# Mutations in an antibody Fv against a class I SAM-dependent methyltransferase

The target was a class I SAM-dependent methyltransferase from Methylobacterium.

Target sequence: MDEETARLVRGSSPESMDVCEISGDAWNDFAEWKSYTSKAYPDFDVCNDPFEQKYDLIVAEQVFEHVRYPWRAAKNMFDGLKEGGYALITTPFIFHIHPTPLDCWRWTPQGMGFMLEDSGFKPENIVTGGWGNYECFLQHAIDQSHAPAVAEHHPMTNHGHIPQMVWGYARKV

Starting Fv, numbered sequentially along each chain: VH: EVQLVQSGAEVKKPGASVKVSCKASGFDPNRPITHWVRQRPGQGLEWIGWISKNSLRTMFDPKFQGKARITVDASISTAYLELSRLRSDDTAVYYCSRVVGRYWGQGTLVTVSS VL: AVVMTQTPLSLPVTLGQPASISCKSSQSLLSLIGLSQLNWFQQRPGQSPKRLIYLTSKRSSGVPDRFSGSGSGTDFTLKISRVEAEDLGVYYCWQGQYSPPTFGQGTKLEIK

All structures and mutation effects described here were computed predictions, not measurements.

## 1. Heavy G101M

Following heavy G101M, the Fv was predicted to bind more strongly. Heavy Gly101, in CDR-H3, had no stable contact, and methionine only grazed target Asp29. Its neighbour, heavy Val100, gained a backbone hydrogen bond to target Asp29 and contact with target Glu32, so replacing the flexible glycine may have settled the loop. This candidate became the working design.

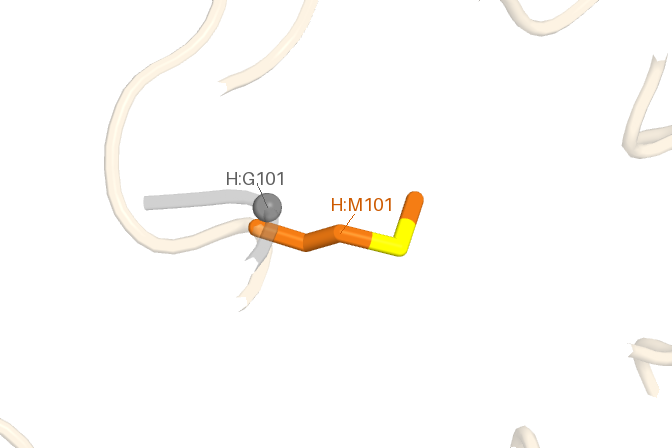
Heavy G101M, with the old side chain gray and the new one orange; target residues, blue in close-ups, are too distant to appear here. Throughout, dashed lines are the polar contacts of just the one model drawn; the text follows the consensus of the predictions, so the two can differ.

## 2. Heavy V100L

The prediction for heavy V100L was a large setback. In CDR-H3, leucine lost valine's backbone hydrogen bond to target Asp29 and its contact with target Glu32. It reached target Phe30 instead, which lost contact with light Leu55. The larger side chain may have crowded a spot shared by both chains, and valine was retained.

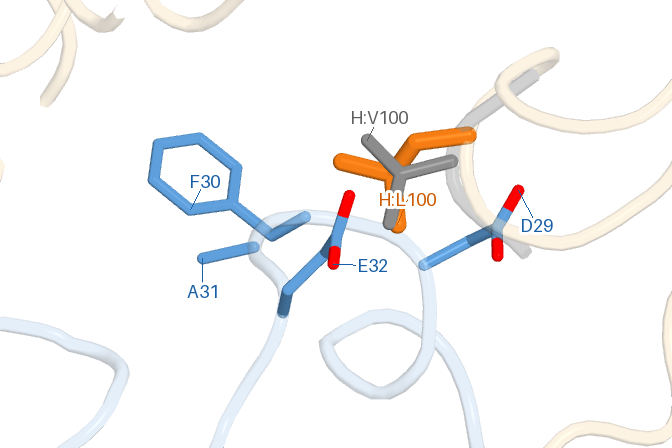
Heavy V100L with target Asp29, Phe30, Ala31 and Glu32.

## 3. Light K58I

Here light K58I raised predicted binding. Both side chains at this CDR-L2 position rested against target Pro14, but isoleucine plausibly suited the nonpolar ring better than a flexible, charged lysine. Nearby, light Tyr54 gained packing against target Glu15 and Ala31. The mutation joined the working design.

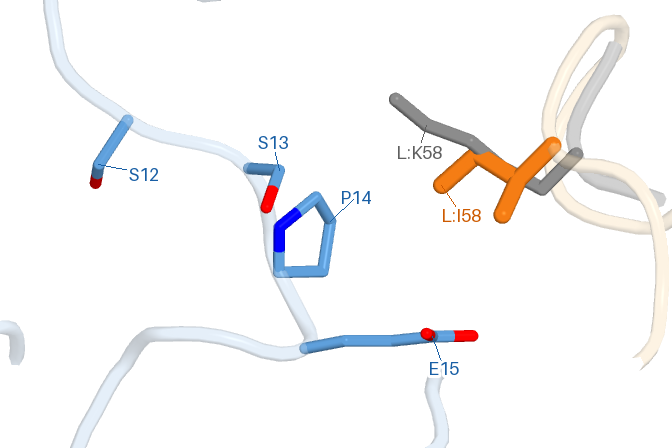
Light K58I with target Ser12, Ser13, Pro14 and Glu15.

## 4. Light Y54G + S99Y

Applied to the working design, light Y54G + S99Y was predicted to be detrimental to binding. Light Tyr54, a framework residue, had hydrogen-bonded to target Glu15 and lain against target Glu15, Ala31 and Glu32; glycine kept none of this. In CDR-L3, light Tyr99 met target Glu152 more fully than serine had, while heavy Ser52 lost its hydrogen bond to target Asp25. Removing light Tyr54 was the likelier cause, though it was not tested alone. Neither mutation was kept.

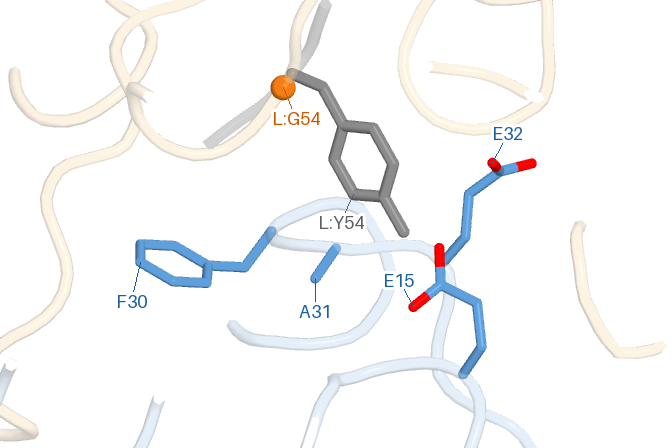
Light Y54G with target Glu15, Phe30, Ala31 and Glu32.

## 5. Light G34K + Y54F

Bearing light G34K + Y54F, the Fv was predicted to bind far less strongly. Light Phe54 still touched target Ala31 and Glu32 but, lacking the hydroxyl, no longer engaged target Glu15. In CDR-L1, light Lys34 made fuller contact with target Thr5 than glycine had, and light Ile33 lost target Phe30. Either the missing hydrogen bond or a disturbed loop could have been responsible. The pair was dropped.

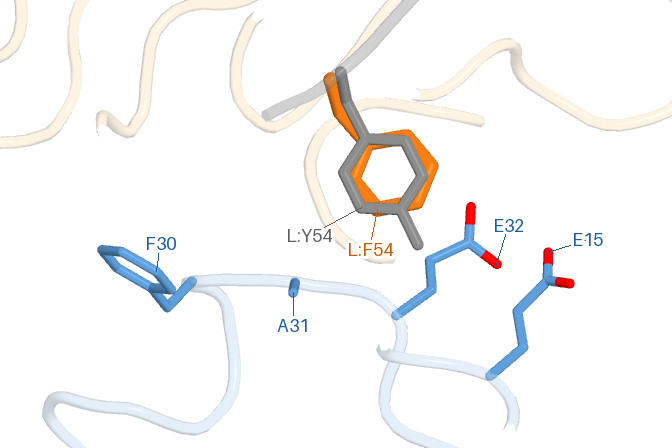
Light Y54F with target Glu15, Phe30, Ala31 and Glu32.

## 6. Light I33L

For predicted binding, light I33L was about neutral. This CDR-L1 residue stayed against target Trp27 and Phe30, while exchanging target Tyr169 for target Trp33 and Leu57. The largely aromatic patch seemed to accept either aliphatic shape. The working design kept isoleucine.

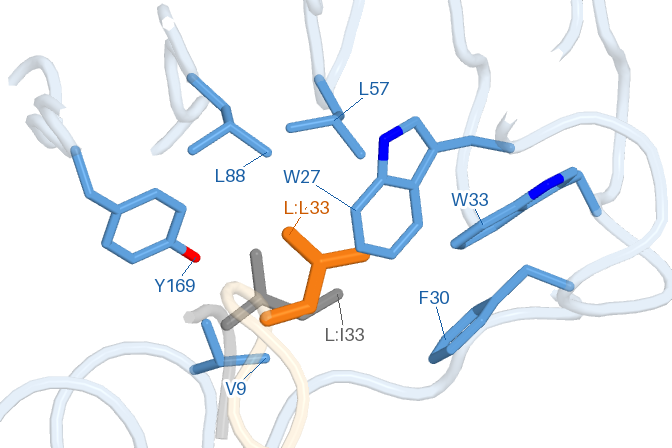
Light I33L with target residues including Trp27, Phe30, Trp33, Leu57 and Tyr169.

## 7. Heavy R31L

Following heavy R31L, the Fv was expected to bind more weakly. Heavy Arg31, in CDR-H1, had hydrogen-bonded to the backbone of target Ala31 and Trp33 and lain alongside target Glu32. Leucine only brushed target Asn28, and light Tyr54 lost its packing against target Glu15. A purely nonpolar side chain may have been a poor match for these polar surroundings, and it was not adopted.

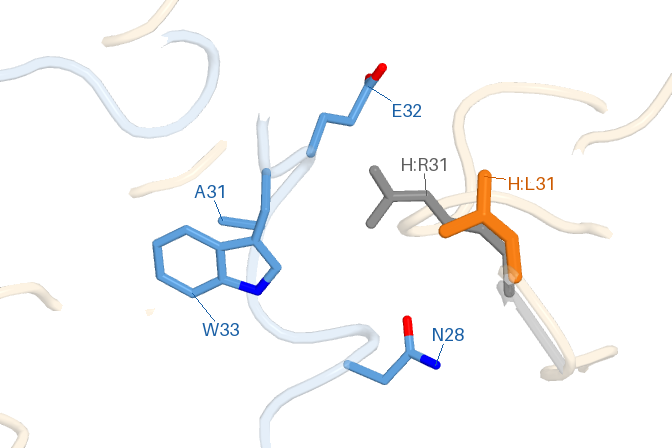
Heavy R31L with target Asn28, Ala31, Glu32 and Trp33.

## 8. Heavy S52Y + light L35A

In summary, heavy S52Y + light L35A was a predicted setback. In CDR-H2, tyrosine replaced the hydrogen bond from heavy Ser52 to target Asp25 with simple packing. In CDR-L1, alanine gave up most of light Leu35's contact with target Phe30. Light Tyr54 also stopped packing against target Glu15. Each mutation removed a plausibly useful interaction, so their effects could not be separated, and neither was kept.

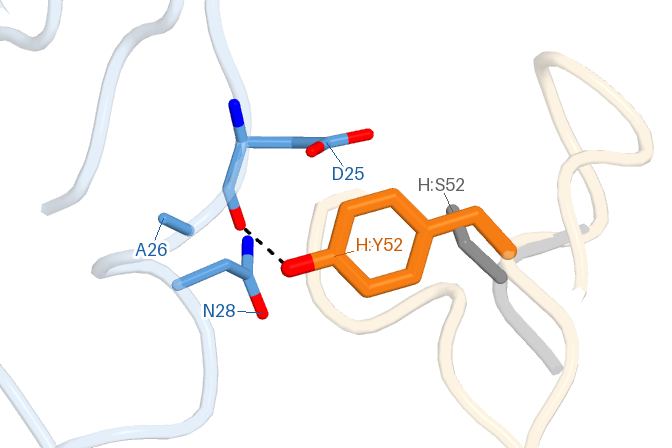
Heavy S52Y with target Asp25, Ala26 and Asn28.

## 9. Light L35P + Q37K

Here light L35P + Q37K, both in CDR-L1, lowered computed binding. Proline scarcely reached target Phe30, which leucine had covered. Lysine still touched that ring but lost glutamine's hydrogen bond to the backbone of target Asp29. The Fv also shifted on the target: among other changes, light Ile33 left target Phe30 and took over target Leu88 from light Leu32. Proline may have reshaped the loop, but its effect was not isolated. The working design was unchanged.

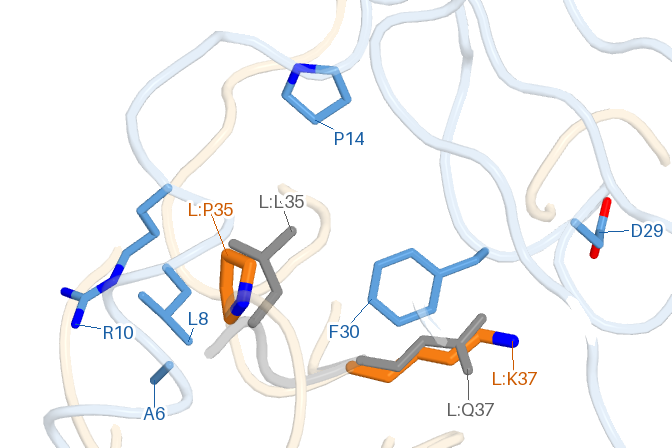
Light L35P + Q37K with target Ala6, Leu8, Arg10, Pro14, Asp29 and Phe30.

## 10. Light Q37R

Applied to the working design, light Q37R was predicted to be roughly neutral for binding. Arginine reproduced glutamine's hydrogen bond to the backbone of target Asp29 and its contact with target Phe30. The added charge brought no new salt bridge, and glutamine stayed.

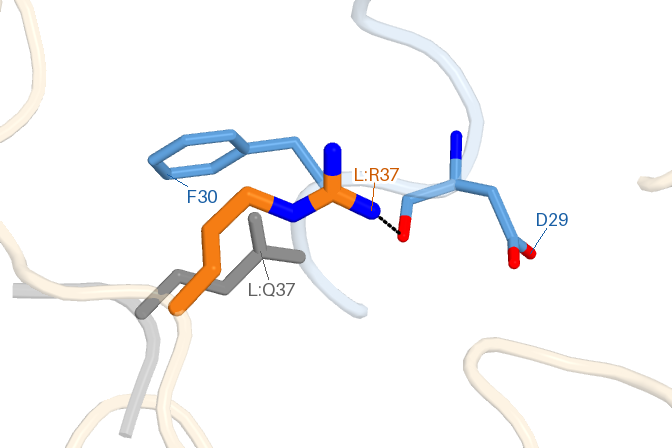
Light Q37R with target Asp29 and Phe30.

## 11. Heavy P32Y + N54L

Bearing heavy P32Y + N54L, the Fv was predicted to bind more strongly. In CDR-H1, proline had only skimmed target Asn28, whereas heavy Tyr32 made a backbone hydrogen bond to it and lay against both it and target Tyr36. Unlike proline, tyrosine has a backbone NH, which may have allowed that bond. In CDR-H2, heavy Leu54 reached target Asp25, where asparagine had made no lasting contact.

Light Tyr54 gained a hydrogen bond to the backbone of target Glu32, while light Gln37 lost its bond to target Asp29. Both mutations entered the working design, with their separate contributions unknown.

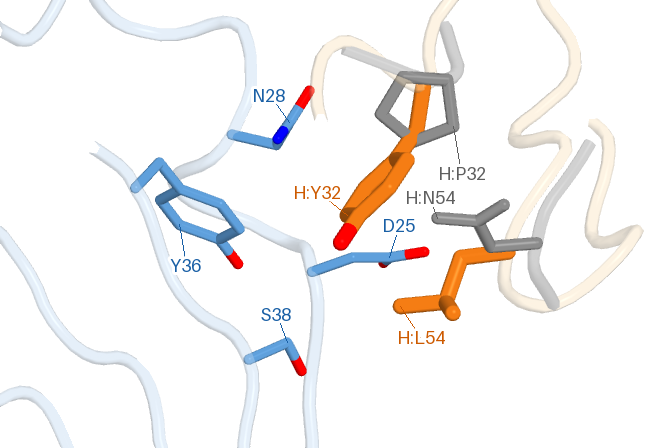
Heavy P32Y + N54L with target Asp25, Asn28, Tyr36 and Ser38.

## 12. Heavy Y32L

For modelled binding, heavy Y32L was about neutral. Leucine kept the backbone hydrogen bond and packing with target Asn28 but lost target Tyr36, and heavy Leu54 lost target Asp25. This suggested that those lost contacts, and the aromatic ring itself, were dispensable. Tyrosine remained in the working design.

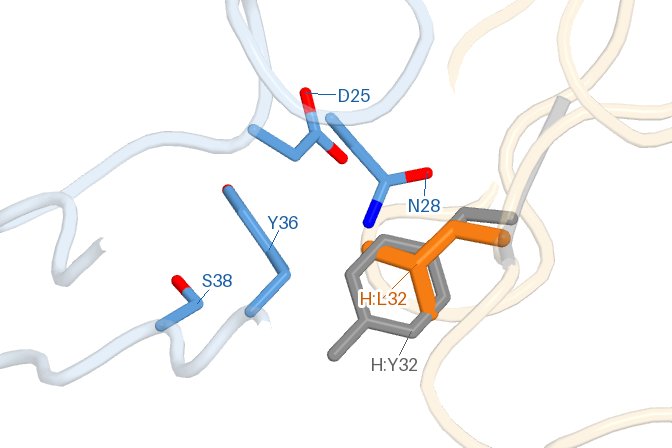
Heavy Y32L with target Asp25, Asn28, Tyr36 and Ser38.

## 13. Heavy R31H

Following heavy R31H, the Fv was predicted to bind about as strongly as before. Like leucine in candidate 7, histidine gave up arginine's contacts with target Ala31, Glu32 and Trp33 and only grazed target Asn28. The lost contacts alone therefore did not explain the different outcomes. Histidine's polarity may have helped, or the mutations adopted since may have made the position less important. Arginine was retained.

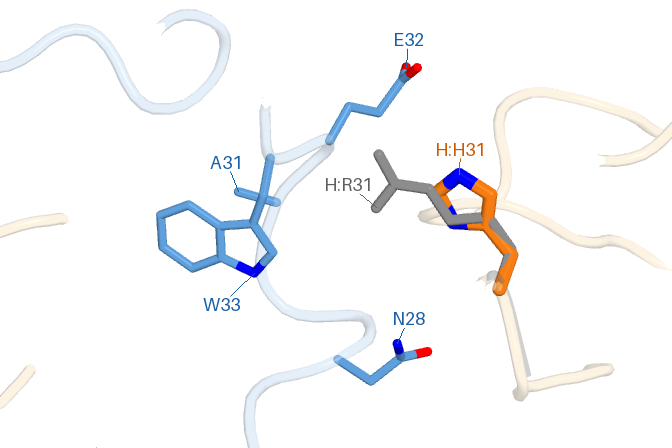
Heavy R31H with target Asn28, Ala31, Glu32 and Trp33.

## 14. Heavy V99N

The prediction for heavy V99N was an essentially neutral change. This CDR-H3 valine had rested on target Glu32, whereas asparagine made only glancing contact with target Asp29 and Glu32. Light Tyr54 also lost its hydrogen bond to the backbone of target Glu32. Neither interaction appeared essential, and the working design kept valine.

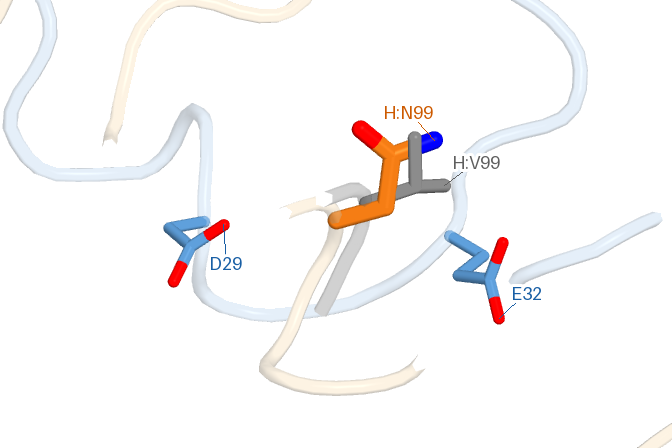
Heavy V99N with target Asp29 and Glu32.

## 15. Heavy L54M

Here heavy L54M kept predicted binding about steady. Methionine preserved the contact with target Asp25 and extended to target Ser38. Heavy Arg31 traded its contacts with target Glu32 and Trp33 for a salt bridge to target Asp29, and light Gln27 met target Met156. The new contacts gave no clear net gain, so leucine stayed.

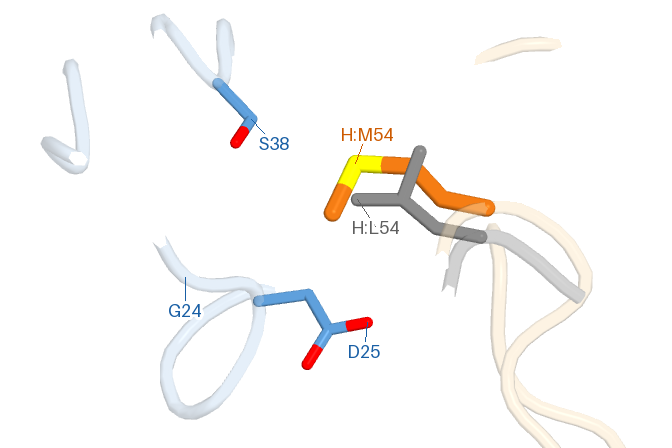
Heavy L54M with target Gly24, Asp25 and Ser38.

## 16. Heavy H35Y

Applied to the working design, heavy H35Y was predicted to be about neutral for binding. In CDR-H1, tyrosine maintained histidine's hydrogen bond to target Asp29 and added packing, suggesting that either donor could serve. Heavy Arg31 gained a salt bridge to target Asp29 but lost its bond to target Trp33, and heavy Val100 lost target Glu32. Histidine was retained.

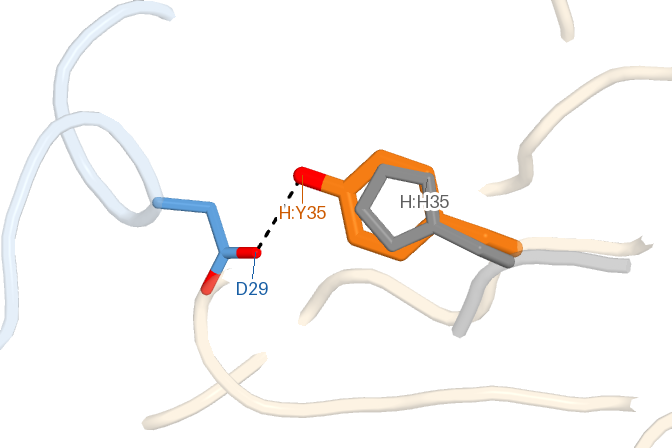
Heavy H35Y with target Asp29.

## 17. Heavy V100F

Bearing heavy V100F, the Fv was predicted to bind far less strongly. Phenylalanine kept the backbone hydrogen bond to target Asp29 but, like leucine in candidate 2, left target Glu32 for target Phe30, which again lost light Leu55. Light Tyr54 lost its contact with target Ala31 and its bond to target Glu32, although light Gln37 gained a bond to the backbone of target Phe30.

Since candidate 16 had lost the contact between heavy Val100 and target Glu32 at no clear cost, crowding near target Phe30 seemed the best explanation for both larger side chains. Valine stayed.

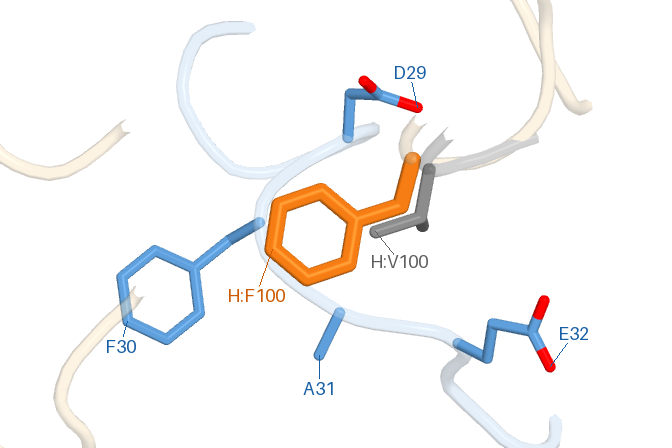
Heavy V100F with target Asp29, Phe30, Ala31 and Glu32.

## The resulting design

Candidate 11 was the best overall, carrying heavy P32Y + N54L + G101M and light K58I. Its predicted binding was far better than that of the starting Fv, and its interface was modelled with confidence.

Final sequence: VH: EVQLVQSGAEVKKPGASVKVSCKASGFDPNRYITHWVRQRPGQGLEWIGWISKLSLRTMFDPKFQGKARITVDASISTAYLELSRLRSDDTAVYYCSRVVMRYWGQGTLVTVSS VL: AVVMTQTPLSLPVTLGQPASISCKSSQSLLSLIGLSQLNWFQQRPGQSPKRLIYLTSIRSSGVPDRFSGSGSGTDFTLKISRVEAEDLGVYYCWQGQYSPPTFGQGTKLEIK

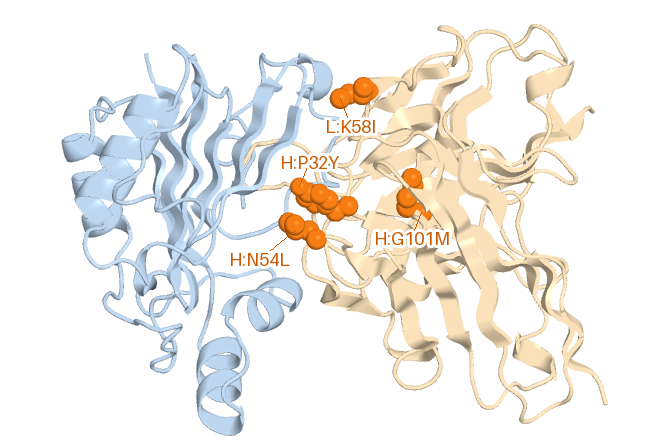
The final complex, with the target pale blue, the Fv pale orange and side chains that differ from the start as orange spheres.

## What the target wanted from a binder

The predictions favored gripping the target loop from Asp25 to Trp33 with both chains. Its acidic residues took polar partners: heavy Ser52, Ser55 and Arg57 for target Asp25, histidine or tyrosine at heavy 35 for target Asp29, and heavy Arg102 and light Arg51 for target Glu32. Its aromatic residues took aliphatic partners: isoleucine or leucine at light 33, and leucine at light 35 and 55. Several of these positions were never varied, so their roles rested on modelled contacts alone.

The predicted gains came from methionine at heavy 101, isoleucine at light 58 against target Pro14, and the paired change at heavy 32 and 54. Tyrosine or leucine served at heavy 32, and leucine or methionine at heavy 54. Heavy 31 did well with arginine and tolerated histidine.

The predictions disfavored leucine at heavy 31 and every pair that replaced light Tyr54 or Leu35, although neither was mutated alone. Most clearly, they favored a compact valine at heavy 100 and avoiding bulkier leucine or phenylalanine there.